# Mutations in a minibinder against Ruminococcus thioredoxin

The binder covers the surface of Ruminococcus thioredoxin around its redox-active WCGPC motif, together with neighbouring loops and a short helical stretch. All structures and effects on binding described here are computed, and nothing has been measured.

Target sequence: MAVKHLTKENFAQELQVPGKHAVVDFYADWCGPCQGMKPILEELSEECPEVAFYKVNVDEQQALAVQFGISSIPTFCFFDGGALVQTVIGAQPKAQLVRVMEGCWMG

Starting binder, 71 residues: ENYLSEEERIIRAFTDLLENGEASLEEIDELIEEYRSKLSESFRFKFGIARSNGYRRDMINFLRSFLRKLR

Structure prediction before any mutation:
């Protein structure tokens, strides 16, 4: 599944789904480290079709960034049924994101 | 230009200082506090995000991006 944009308009509809596992990438176009993460997220979205992958442009969606207390980017938020279960700050190797995802949804 | 908002003029000055090497990121932090009442909450929130990784280039790109959206 491709990485889909979240906005304040579709956020609840997309994330507040019982049993849904989602990863949200908060980014901006001017953010150099964010650009390196794009291909990694695309690979994971293809490898993990049971997980929904999203991105939020903090320049366009300041309200969402404020709601989730984003103070730096990239930031990855992990959701289970609409509940935020883990936050990872900063660019990460692919293997580290996989380890975090595996830890989030085993309980 | 005299018809530019005061916020826009201040942000252009920050951008120029960084591009010319005349100010550090830390000095921009001080200027942000000095001009706080003339900078929007939207700018100040996003500045904090852009500042967080410490990269001068990302800050310059953020400032240029913000200026484009004001016009």
């Amino acid at each position: 599944m491709a990485v889909k944009h979240l906005t304040k308009e579709n956020f609840a509809q997309e994330l507040q789904v019982p049993g849904k596992h989602a990863v949200v990438d908060f980014y901006a176009d001017w953010c150099g480290p964010c650009q390196g993460m794009k291909p990694i997220l695309e690979e994971l979205s293809e490898e993990c079709p049971e997980v929904a992958f999203y991105k939020v442009n903090v320049d366009e969606q300041q309200a969402l960034a404020v709601q989730f207390g984003i103070s730096s980017i990239p930031t990855f938020c992990f959701f289970d049924g609409g509940a935020l279960v883990q936050t990872v700050i900063g660019a990460q190797p692919k293997a580290q994101l996989v380890r975090v995802m595996e830890g989030c949804w085993m309980g | 230009e005299n018809y530019l908002s005061e916020e826009e003029r201040i942000i252009r000055a920050f951008t120029d200082l960084l591009e010319n090497g005349e100010a550090s990121l830390e000095e921009i932090d001080e200027l942000i506090e000095e001009y706080r009442s003339k900078l929007s909450e939207s700018f100040r929130f996003k500045f904090g995000i852009a500042r967080s990784n410490g990269y001068r280039r990302d800050m310059i790109n953020f400032l240029r991006s913000f200026l484009r959206k004001l016009r």

On the target, the site comprises W30 to P33, V58 and D59, the helical residues Q62, A65 and V66, and the I70 to I73 loop. The binder meets it with helices 3 and 4 and the loop between them. Each design is made from, and compared with, the current lead, initially the starting binder. All mutations are in the binder.

## Design 1: T15I and S52A

This design ranks lower than the starting binder. Position 15, in helix 1, has no lasting contact with the target as either residue. In helix 3, A52 lies against target S72 as the serine does, but lacks its hydroxyl. Binder N53 gains packing and a backbone hydrogen bond with target I73, so the contacts do not explain the decline.

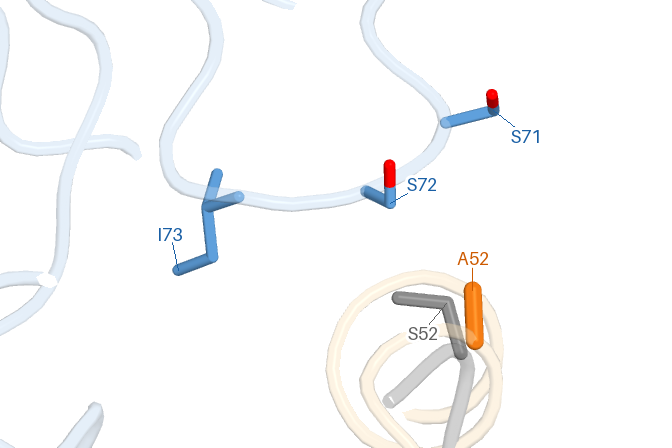
S52A beside target S71, S72 and I73, with the old side chain gray, the new one orange and target residues blue, as in all close-ups. Dashes in these pictures mark polar contacts in a single prediction; the text goes by what most predictions agree on, which may be fewer bonds.

## Design 2: K46L and L63M

The modelled interface improves, and this design becomes the current lead. In helix 3, K46 hydrogen-bonds to the backbone of target D59 and rests against D59 and Q62. Leucine gives up the bond, keeps the packing and also reaches target V58, a plausible match for a nonpolar side chain. Position 63, in helix 4, stays off the target.

Binder S52 and N53 gain hydrogen bonds to the backbone of target S71 and I73, respectively, while binder F45 loses touch with target Q62. K46L is the likelier contributor, although neither mutation is tested alone.

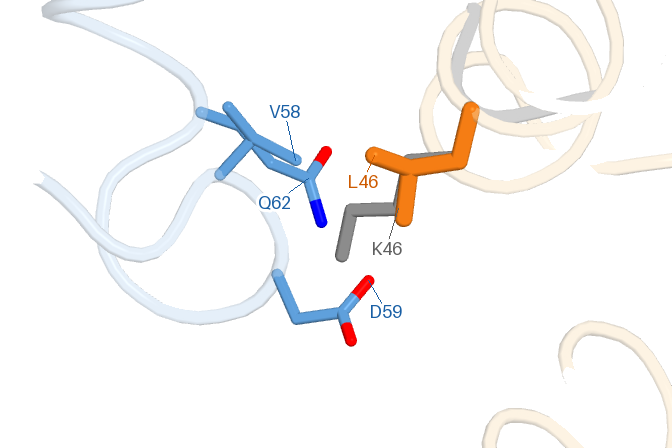
K46L with target V58, D59 and Q62.

## Design 3: F62Y and K69D

The pair ranks far lower than the current lead. In helix 4, tyrosine preserves the contact of F62 with target W30, but K69D removes a salt bridge to target D59 and may repel that acidic residue. Binder F45 regains target Q62, while binder Y55 and D58 lose their packing on target P33 and C31, respectively.

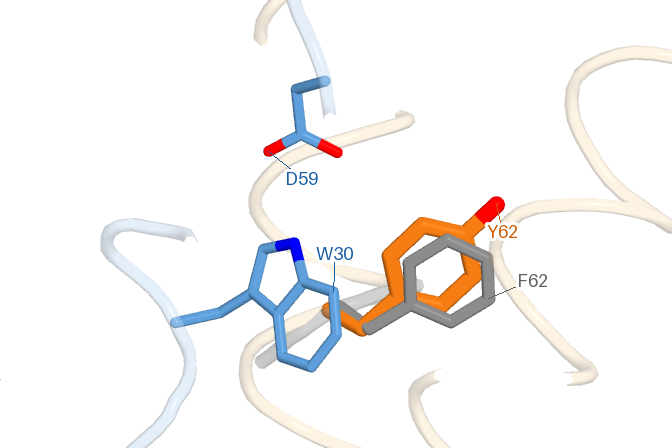
F62Y with target W30 and D59.

## Design 4: I49V, N53H and D58E

The modelled interface deteriorates sharply. No reliable binding pose emerges, so only the lead's contacts can guide interpretation. There, I49 in helix 3 lies along target S71 to I73, and N53 bonds to the I73 backbone. D58 in helix 4 touches target W30 and C31 and bonds to the G32 backbone. Valine may be too short to fill the space, and the other replacements may misplace hydrogen-bonding groups.

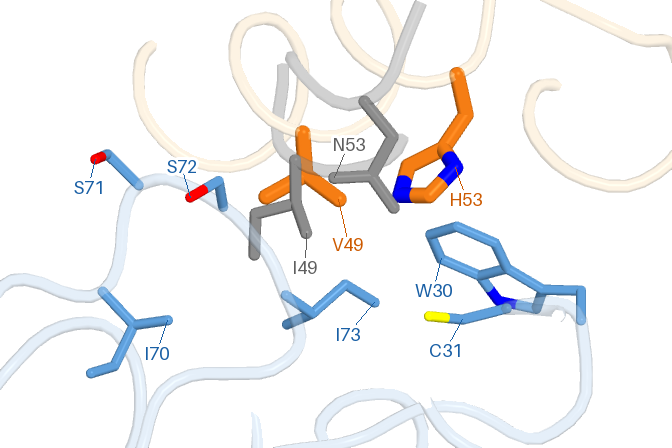
I49V and N53H with target W30, C31 and I70 to I73.

## Design 5: I49R, A50R and D58N

This combination ranks much lower, and its placement on the target is uncertain. Long, charged arginines replace I49 and the small A50, which sits against target W30 in the lead. Crowding is a likely cost. D58N also removes the charge from the residue bonded to the target G32 backbone.

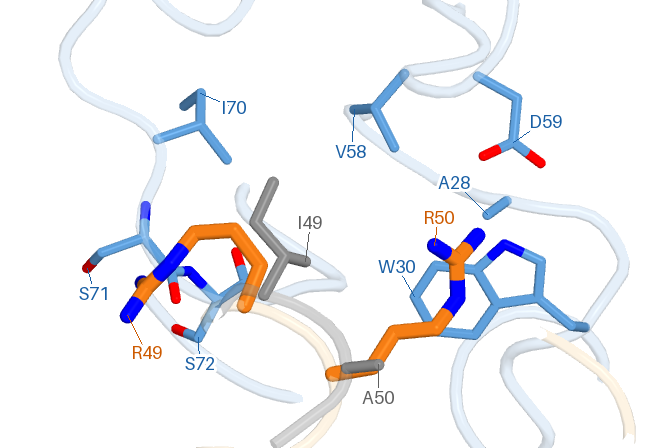
I49R and A50R, laid onto the earlier design's pose, with target A28, W30, V58, D59 and I70 to S72.

## Design 6: N61M and F62I

A large deterioration follows, with no dependable model of the complex. Both original helix 4 residues contact target W30. The replacements are hydrophobic, which suggests that the indole ring needs a particular shape around it as well as nonpolar neighbours.

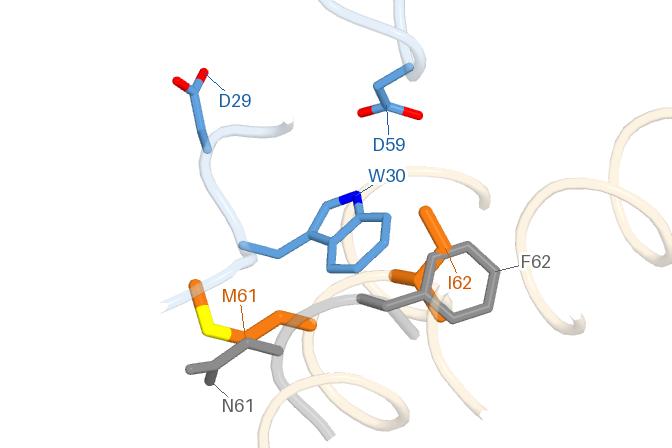
F62I and N61M with target D29, W30 and D59.

## Design 7: A50E and F62Y

These mutations rank far below the current lead and leave the pose unresolved. Both positions border target W30. Tyrosine retains that contact in design 3, so a large acid in place of A50 is the stronger suspect, though both designs containing F62Y so far fare poorly.

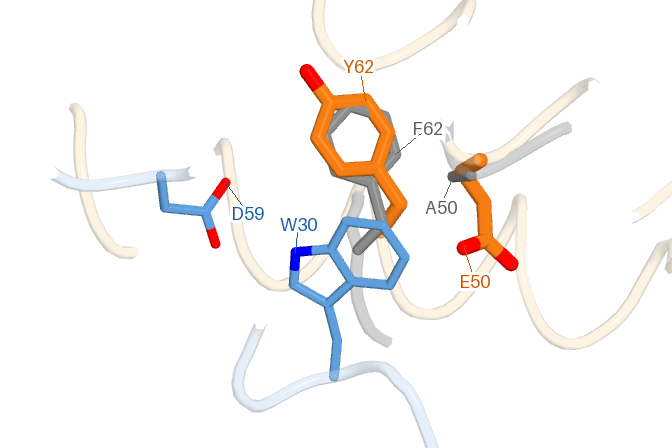
A50E and F62Y with target W30 and D59.

## Design 8: S52Q and F62Y

The modelled interface deteriorates greatly, and no trustworthy pose is found. In the lead, S52 touches target S72 and bonds to the S71 backbone, a short reach that glutamine may overshoot. The added hydroxyl of Y62 may also be unwelcome near target W30.

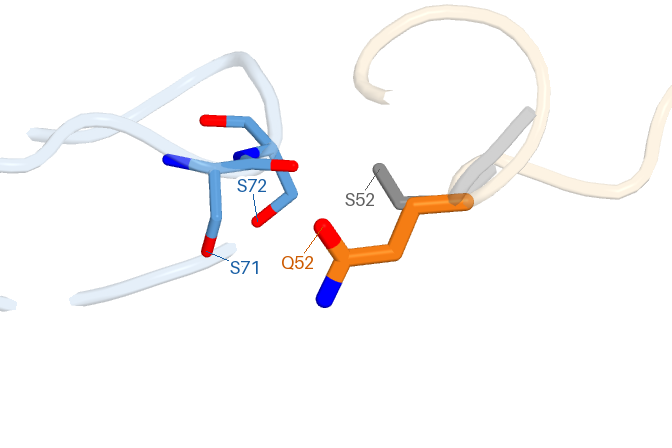
S52Q, laid onto the earlier design's pose, with target S71 and S72.

## Design 9: I49E and A50M

The design ranks far lower, without a credible pose. Glutamate would bury a charge where I49 covers target S71 to I73, and methionine probably needs more room than A50 occupies beside target W30.

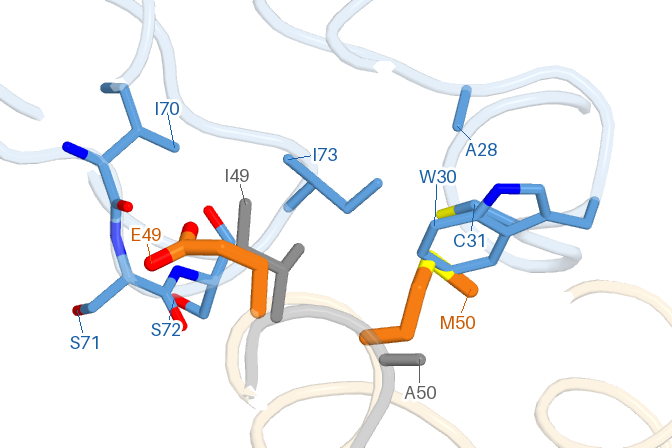
I49E and A50M, laid onto the earlier design's pose, with target A28, W30, C31 and I70 to I73.

## Design 10: L46Y, I49N and F62N

The ranking falls steeply, and the binder cannot be placed reliably. Asparagines replace the hydrophobic side chains facing the target S71 to I73 loop and W30, probably weakening both patches. Tyrosine may also be too bulky where L46 meets target V58.

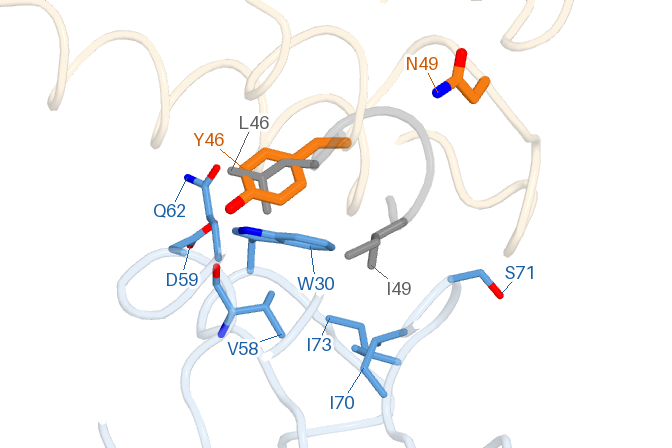
L46Y and I49N, laid onto the earlier design's pose, with target W30, V58, D59, Q62, I70, S71 and I73.

## Design 11: L46R and A50H

This pair ranks well below the current lead and yields no convincing complex. Arginine could in principle pair with target D59, but it replaces the leucine that contacts V58. Histidine brings a whole ring to the small position beside target W30.

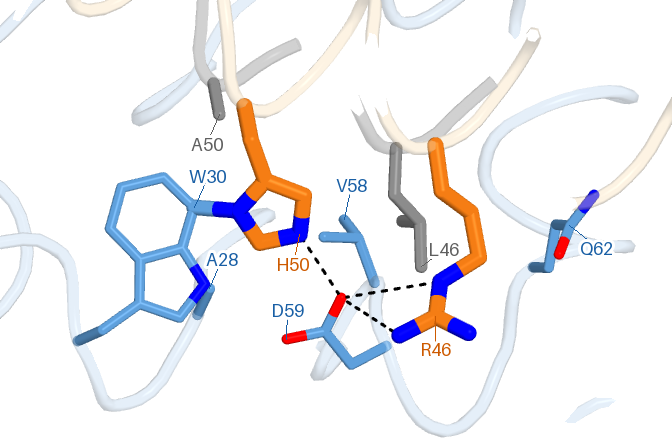
L46R and A50H with target A28, W30, V58, D59 and Q62.

## Design 12: I49M and N53S

The modelled interface deteriorates, though less severely, and a pose is retained. M49 contacts target V58 and I70 instead of S71 to I73. The shorter S53 loses the bond to the target I73 backbone, and binder S52 loses its bond to target S71. Binder F45 regains target Q62, but the looser hold on the loop appears to matter more.

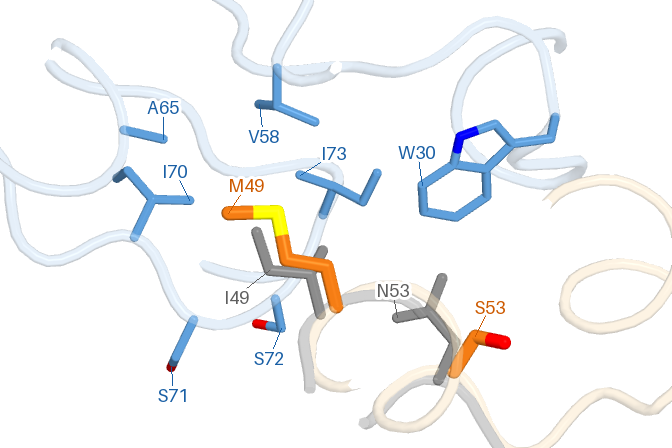
I49M and N53S with target W30, V58, A65 and I70 to I73.

## Design 13: I49T and D58W

Here the rank is far lower and the binding mode uncertain. Threonine is branched like isoleucine but offers the target S71 to I73 loop less nonpolar surface. Tryptophan is much larger than D58 and lacks the carboxylate suited to a backbone NH such as that of target G32.

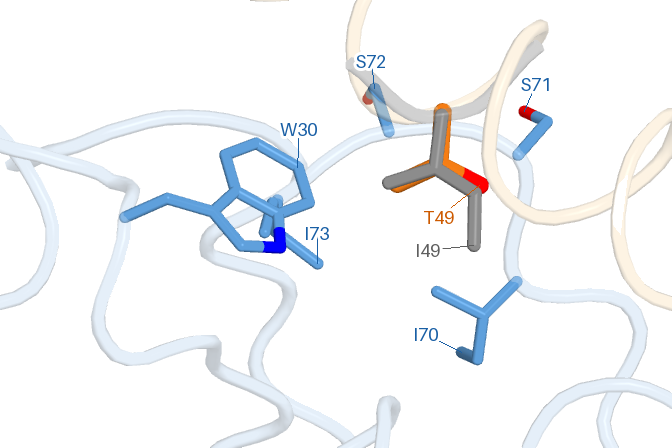
I49T with target W30 and I70 to I73.

## Design 14: F45L and N61I

The modelled interface deteriorates markedly, leaving no reliable pose. In the lead, F45 in helix 3 covers target A65 and V66, which leucine may do less fully. Isoleucine puts a branched side chain where N61 meets target W30. Either could be responsible.

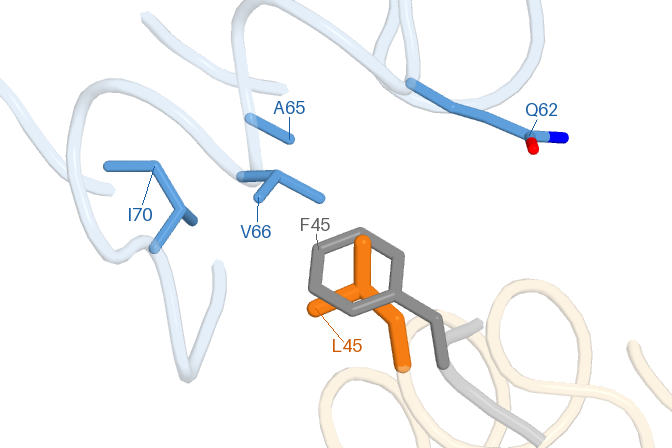
F45L with target Q62, A65, V66 and I70.

## Design 15: F45G, A50E and S52N

The triple mutant ranks far lower, with its position on the target unsettled. Glycine removes the ring covering target A65 and V66 and may destabilize helix 3. Glutamate again introduces bulk and charge beside target W30, while asparagine may not reproduce the bond from S52 to the target S71 backbone.

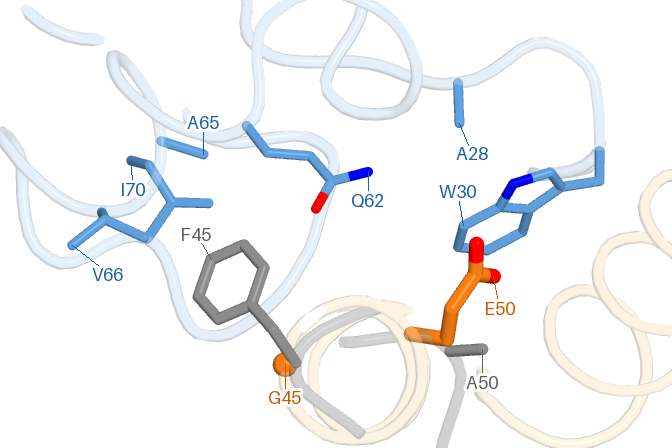
F45G and A50E, laid onto the earlier design's pose, with target A28, W30, Q62, A65, V66 and I70.

## Design 16: D29Y, I32F and K69M

This design ranks higher and becomes the current lead. M69 packs against target D59 in place of the lysine's salt bridge, and binder I49 now also reaches target W30. The salt bridge is therefore dispensable in this setting, suggesting that design 3 suffers from the added acid, the lost contact or F62Y. Positions 29 and 32, in helix 2, make no persistent target contact before or after, but could adjust the binder's fold. The gain belongs to the three mutations together.

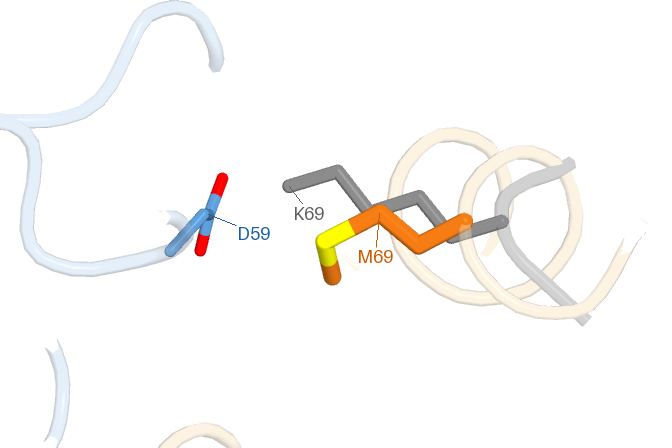
K69M with target D59.

## Design 17: I49Q, D58H and F62M

Against the new lead, the modelled interface deteriorates severely and no dependable pose remains. All three original residues touch target W30. The mutations make position 49 polar, remove the carboxylate near target G32 and exchange an aromatic ring for a flexible chain, plausibly undoing the enclosure of the tryptophan.

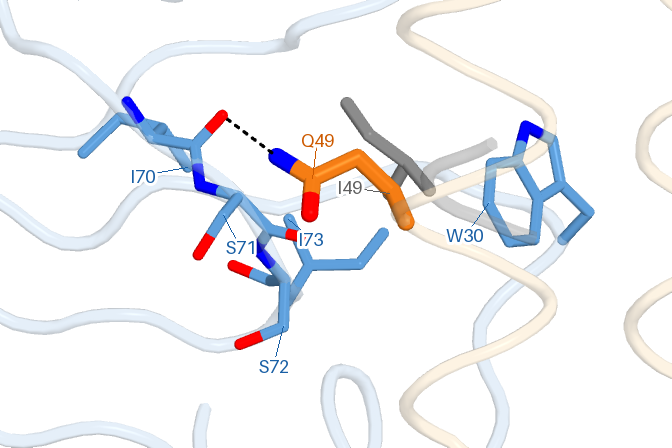
I49Q with target W30 and I70 to I73.

## Design 18: L46V, A50P and N61Q

These changes rank much lower, and the complex is not predicted with confidence. Valine may fall short of target V58, D59 and Q62. Proline is likely to distort helix 3 where it meets target W30, and glutamine lengthens another neighbour of that ring.

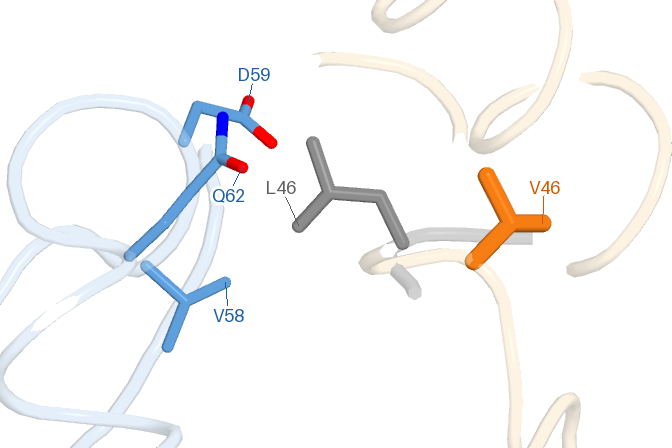
L46V, laid onto the earlier design's pose, with target V58, D59 and Q62.

## Design 19: L46M and Y55F

The design ranks lower than the current lead. M46 contacts target V58, D59 and Q62 just as leucine does, and F55, in the binder's loop, keeps the tyrosine's contact with target P33. These unchanged contacts leave the decline unexplained.

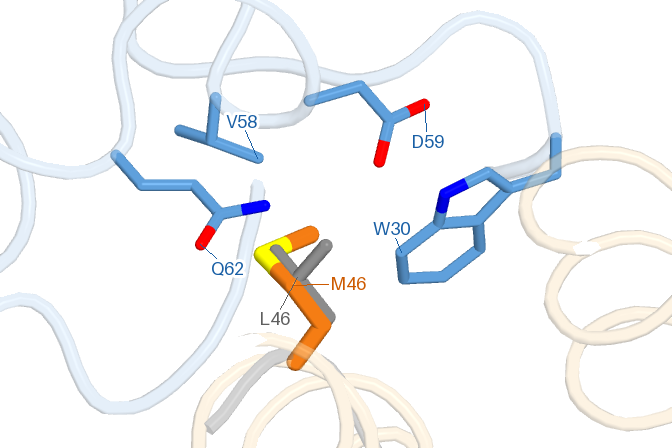
L46M with target W30, V58, D59 and Q62.

## The resulting binder

Design 16 is the best overall. It carries K46L and L63M from design 2, plus D29Y, I32F and K69M. It ranks far higher than the starting binder, and its interface is predicted with confidence.

Final sequence: ENYLSEEERIIRAFTDLLENGEASLEEIYELFEEYRSKLSESFRFLFGIARSNGYRRDMINFMRSFLRMLR

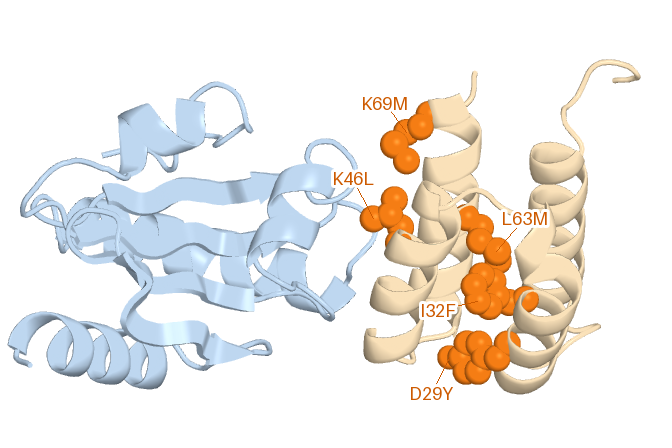
The final complex, with the target pale blue, the binder pale orange and side chains that differ from the start as orange spheres.

## What the target asks of a binder

The predictions favor a close fit around target W30, supplied by binder I49, a small A50, D58, N61 and an aromatic F62. They also favor nonpolar side chains along the neighbouring surface: binder F45 over target A65 and V66, L46 against V58, and M69 against D59, where a positive charge appears unnecessary.

Short polar residues suit the exposed target backbone, with binder S52 bonding to S71, N53 to I73 and D58 to G32. Binder S42 adds a hydrogen bond to target Q62, and Y55 covers target P33.

The predictions disfavor bulk, charge or proline at binder position 50, smaller or polar residues at 49, replacement of D58 or F62, and an acid facing target D59. Because every design changes several residues at once, these preferences are inferred from combinations rather than established one position at a time.